The target was a transposase family protein from Clostridioides.

Target sequence: MYELNLPEFILIDTYIHMNSIIFYVKPKKKPSSCIYCGGILYKHASTKRCAKDINIGNKKVTITINATRFKCPECKSTFTQQFDSIDYRDKVTKRLINHIILEARKKPLEQIAFETGLSITTVKKIVNHQNPF

Starting binder sequence: SDKEIMREIMKKYEKKLDNAFDVNPESGFFVLLDAFFDVSNVLDDYDDIDELMELLSDSQKRKLDKFFKKIQ

All structures and binding changes were computed predictions, and none was checked by measurement.

In trial 1, the binder mutations F29Y/F30N scored far above the starting design and became the current lead. On helix 2, Y29 kept the ring contacts with target I22 and T64, reached target Y24 and added a hydrogen bond to T64. N30 covered less surface than phenylalanine but hydrogen-bonded to target S20. Pairing with these target hydroxyl groups probably helped, although neither mutation was tested alone.

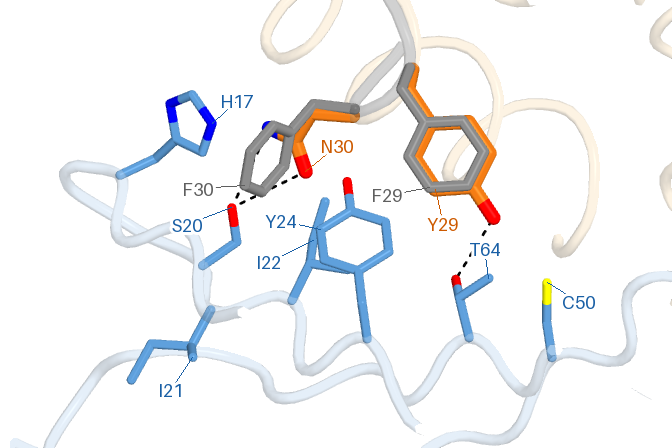
F29Y/F30N near target S20, I22, Y24 and T64, with old side chains gray, new ones orange and target residues blue. Here and below, any dashes link polar atoms that lie close in one sampled model; the discussion ignores those that don't recur across predictions.

Trial 2, I49V/F67L, scored far below the current lead. I49 on helix 3 had rested against target K48 and C50, and F67 on helix 4 against target Y15 and Y24. Both replacements were smaller and may have loosened the packing, but the variant could not be placed reliably on the target.

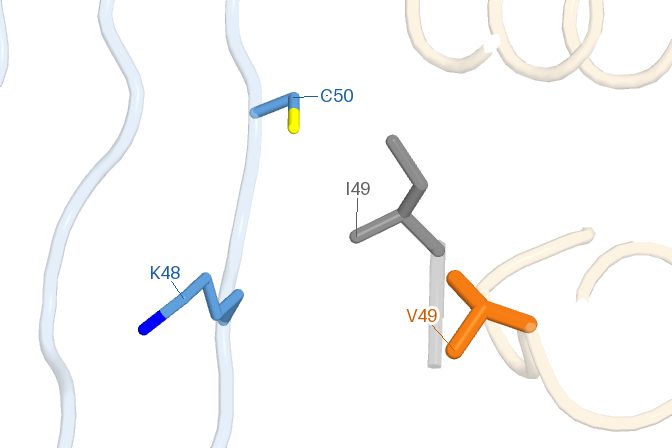
I49V, overlaid on the lead's pose, near target K48 and C50.

F37D/F67Y, in trial 3, also scored far below the lead, and its binding mode was uncertain. F37 on helix 2 had covered target C50, A51, K52 and T62. Aspartate would replace that broad nonpolar contact with a charge that is costly to bury, a plausible cause, though the hydroxyl added at binder position 67 could have contributed.

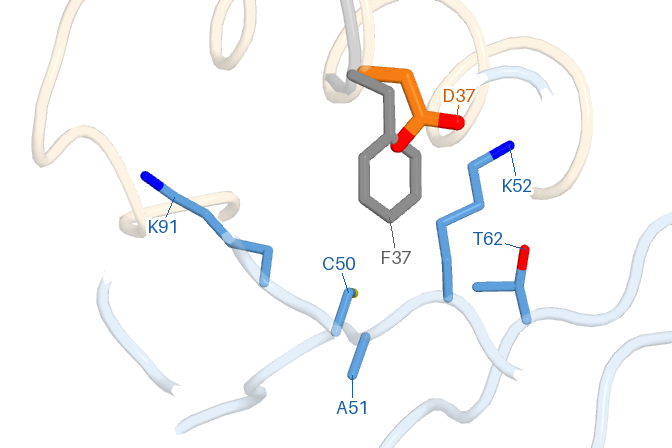
F37D, overlaid on the lead's pose, near target C50, A51, K52 and T62.

Trial 4 introduced D44P/I71V and scored below the lead. Loop residue D44 had only grazed the target, whereas P44 made a backbone hydrogen bond to target K91. On helix 4, V71 kept isoleucine's contact with target Y24 and added I12 and Y15. These apparent gains did not explain the decline.

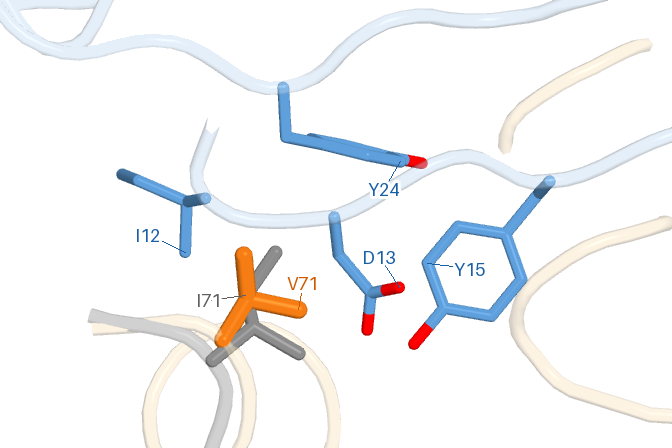
I71V near target I12, D13, Y15 and Y24.

In trial 5, S27A/Y46V scored above the lead and was carried forward with F29Y/F30N. Position 27 on helix 2 remained peripheral, and loop residue V46 kept tyrosine's backbone hydrogen bond to target K91. Nearby, binder D47 gained a salt bridge to target K91, binder D48 met target T47, and binder I49 formed a main-chain hydrogen bond with target K48. Valine may have let the loop settle more closely, though its effect was not isolated.

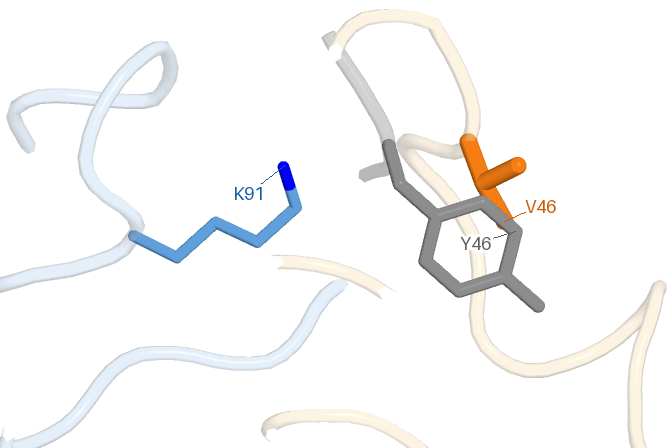
Y46V beside target K91.

Trial 6, L33I/F36Y, scored about level with the current lead and was not kept. On helix 2, I33 added target T62 to leucine's contacts with I22 and C50, while Y36 lay against target C50 and K91 as phenylalanine had. Some other contacts lapsed, including the salt bridge from binder D47 to target K91, but this conservative pair seemed tolerated.

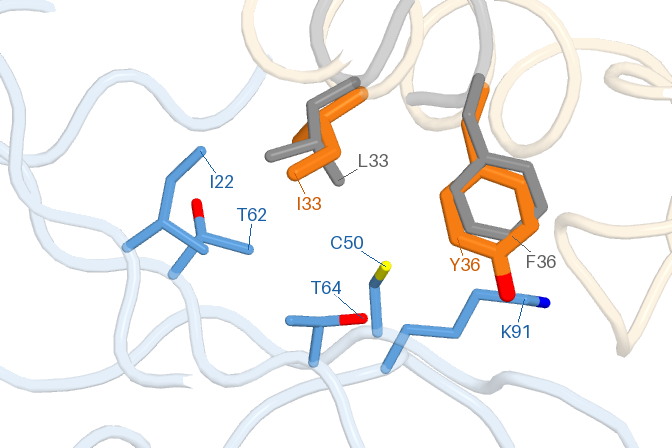
L33I/F36Y near target I22, C50, T62 and K91.

With E26H/F68Y, trial 7 scored below the lead. H26 on helix 2 removed a negative charge near target D13 and reached target Y24, but Y68 on helix 4 lost phenylalanine's contact with that ring. Binder I49 also lost its main-chain bond to target K48. The losses may have outweighed any relief of charge repulsion.

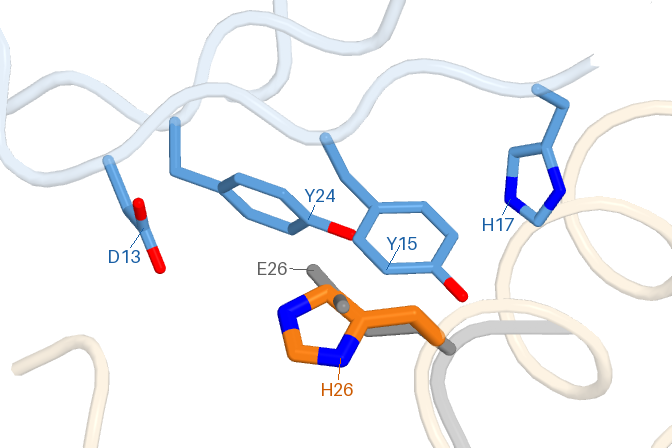
E26H near target D13, Y15 and Y24.

Trial 8, Y29F/D48Y, scored far below the lead and gave no dependable model of the complex. It removed both the Y29 hydroxyl that had bonded to target T64 and the D48 carboxylate that had engaged target T47 and R49. Either polar loss could have been responsible.

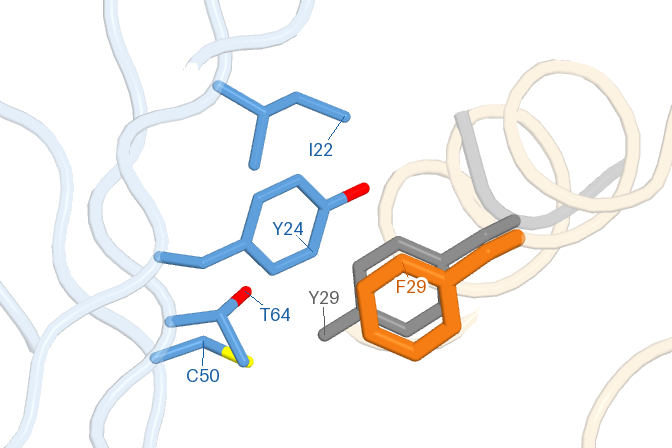
Y29F, overlaid on the lead's pose, near target I22, Y24 and T64.

In trial 9, L33H/N41S scored far below the lead. H33 gained a hydrogen bond to target T64, but put a polar ring against target I22 and C50, a surface probably better suited to leucine. Farther along helix 2, the shorter S41 lost asparagine's hydrogen bond to target S119. Even a new salt bridge from binder D44 to target K125 did not appear to compensate.

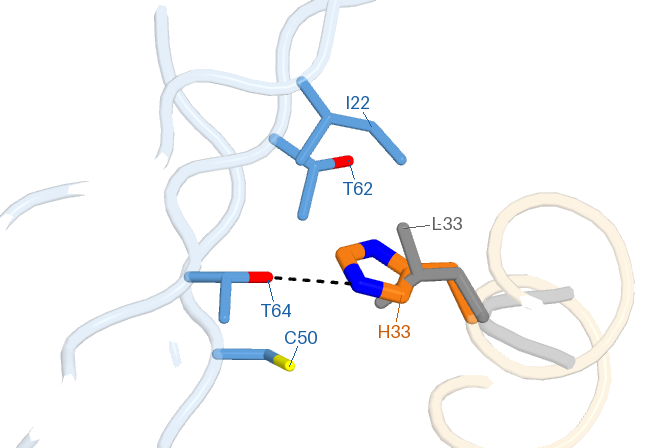
L33H near target I22, C50, T62 and T64.

N30K/F67V scored roughly even with the lead in trial 10 and was not adopted. K30 still touched target S20 and I22 but lacked asparagine's hydrogen bond, and V67 retained the contact with target Y24. Neither that bond nor a ring at binder position 67 seemed essential, which cast suspicion on I49V in trial 2.

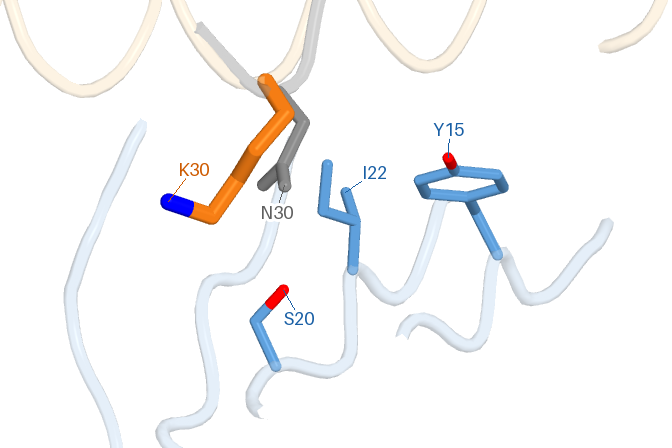
N30K near target Y15, S20 and I22.

Trial 11 combined S40H/D48K and scored far below the lead, with no trustworthy placement on the target. The small S40 on helix 2 had sat against target K91, where histidine might crowd the interface. Lysine at binder position 48 reversed the charge facing target R49, probably turning attraction into repulsion.

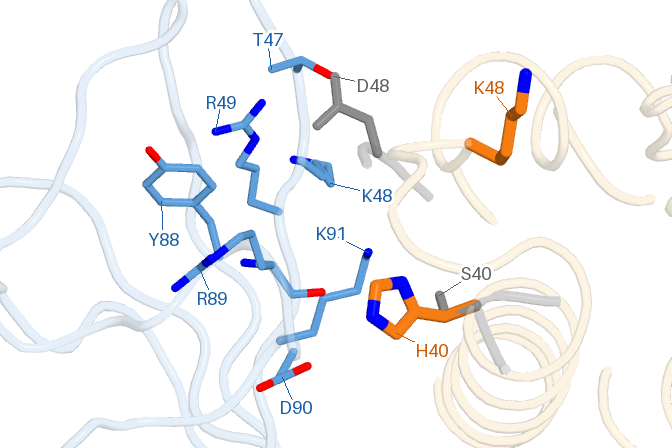
S40H/D48K, overlaid on the lead's pose, near target T47, R49 and K91.

In trial 12, L33I/F68M scored below the lead. I33 exchanged target C50 for T62, and M68 kept target K48 but lost Y24. Because L33I had been tolerated in trial 6, the flexible methionine was the likelier cause, perhaps filling the space less well than a flat ring.

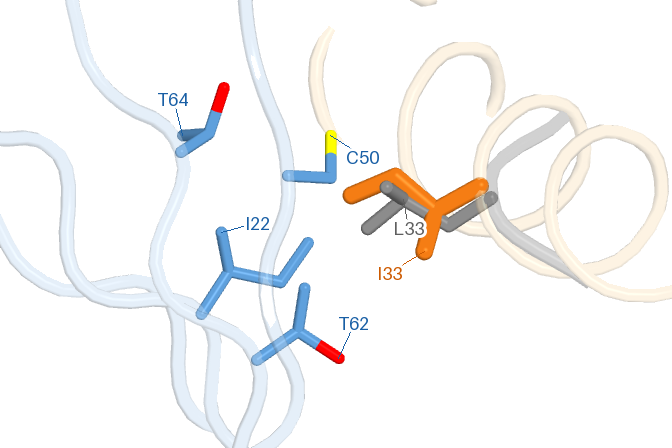
L33I near target I22, C50 and T62.

Trial 13, E26G/Y29I, likewise scored below the lead. G26 gave up most of glutamate's contact with target Y15, and glycine tends to destabilize helices. I29 reached only target Y24, losing tyrosine's packing on target I22 and T64 along with the hydrogen bond. Both changes plausibly weakened this end of the modelled interface.

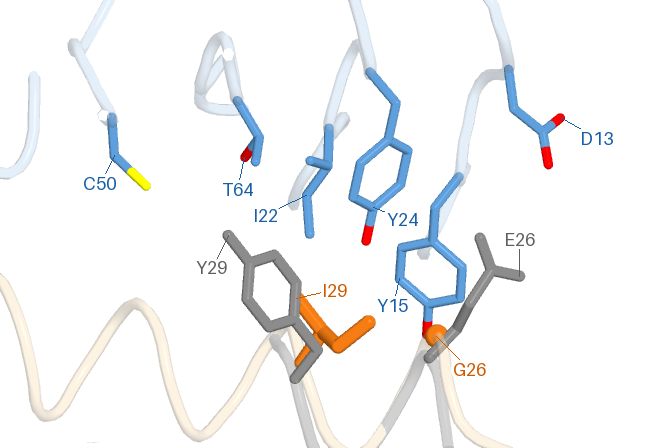
E26G/Y29I near target Y15, I22, Y24 and T64.

L33F/F68Y scored far below the lead in trial 14, and the bound arrangement was unresolved. L33 had fitted against target I22 and C50, and F68 against target Y24 and K48. Since F68Y had accompanied a milder decline in trial 7, a ring at binder position 33 may have been too bulky.

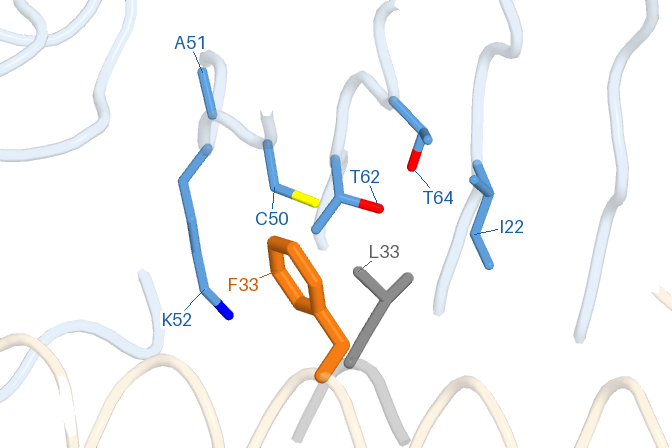
L33F, overlaid on the lead's pose, near target I22, C50 and T62.

Trial 15, F36L/F37L, scored far below the lead and yielded no convincing complex. The adjacent binder rings had shared target C50, with F36 extending to target K91 and F37 to target A51, K52 and T62. Leucine preserved their nonpolar character, so their size or flat shape probably mattered at one or both positions.

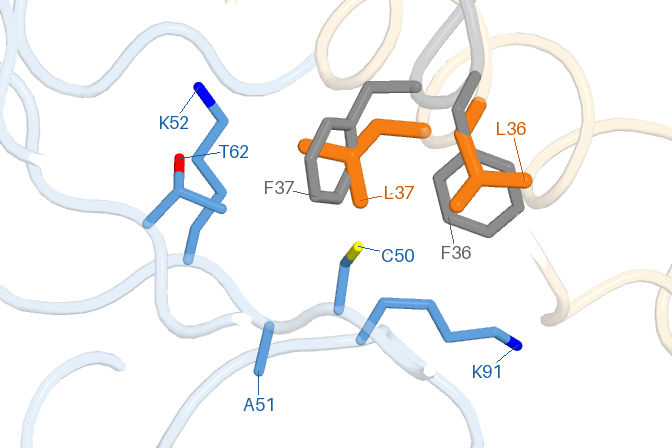
F36L/F37L, overlaid on the lead's pose, near target C50, K52, T62 and K91.

In trial 16, F36S/D48H scored far below the lead. S36 hydrogen-bonded to target K91 but no longer covered target C50, and H48 kept none of aspartate's interactions with target T47 and R49. The binder shifted, and its I49 lost both target C50 and the main-chain bond to target K48. This suggested that the ring, the carboxylate or both had helped position their neighbors.

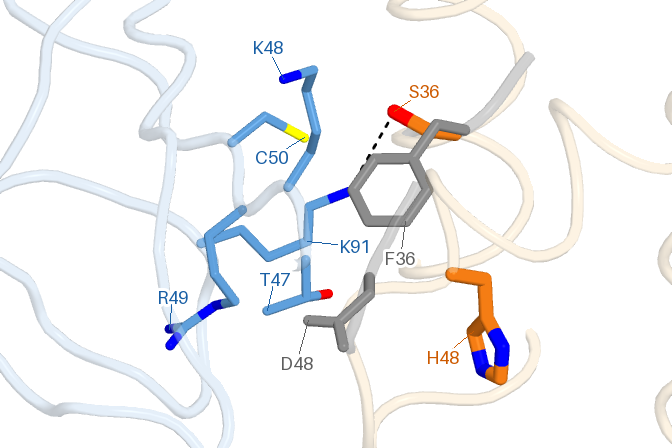
F36S/D48H near target T47, R49, C50 and K91.

The best design overall came from trial 5, carried S27A/F29Y/F30N/Y46V and scored far above the start, with a confidently predicted interface.

Final binder sequence: SDKEIMREIMKKYEKKLDNAFDVNPEAGYNVLLDAFFDVSNVLDDVDDIDELMELLSDSQKRKLDKFFKKIQ

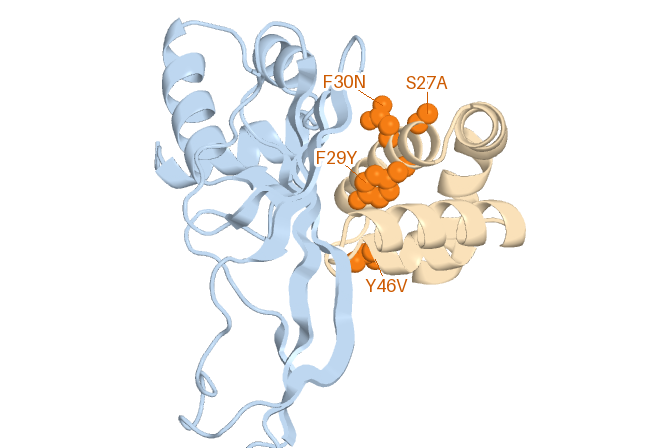
The final complex, with the target pale blue, the binder pale orange and side chains that differ from the start as orange spheres.

Against this target, the predictions favored a binder whose helix 2 covered the strand surface around target I22 and C50, with an aliphatic side chain at binder position 33 and aromatic rings at 36 and 37. Around that core, they favored binder Y29 bonding to target T64, and the best design paired its N41 with target S119. Binder position 30 accepted asparagine or lysine, and position 67 phenylalanine or valine.

The favored loop carried V46 and the acidic D47 and D48, facing target R49 and K91. Binder I49 and D50 then held the backbone of target K48, while binder F68 spanned target Y24 and K48. Because mutations came in pairs, these individual preferences remained inferences. The predictions argued against shrinking the central rings, placing histidine or phenylalanine at binder position 33, and replacing binder Y29, D48 or F68.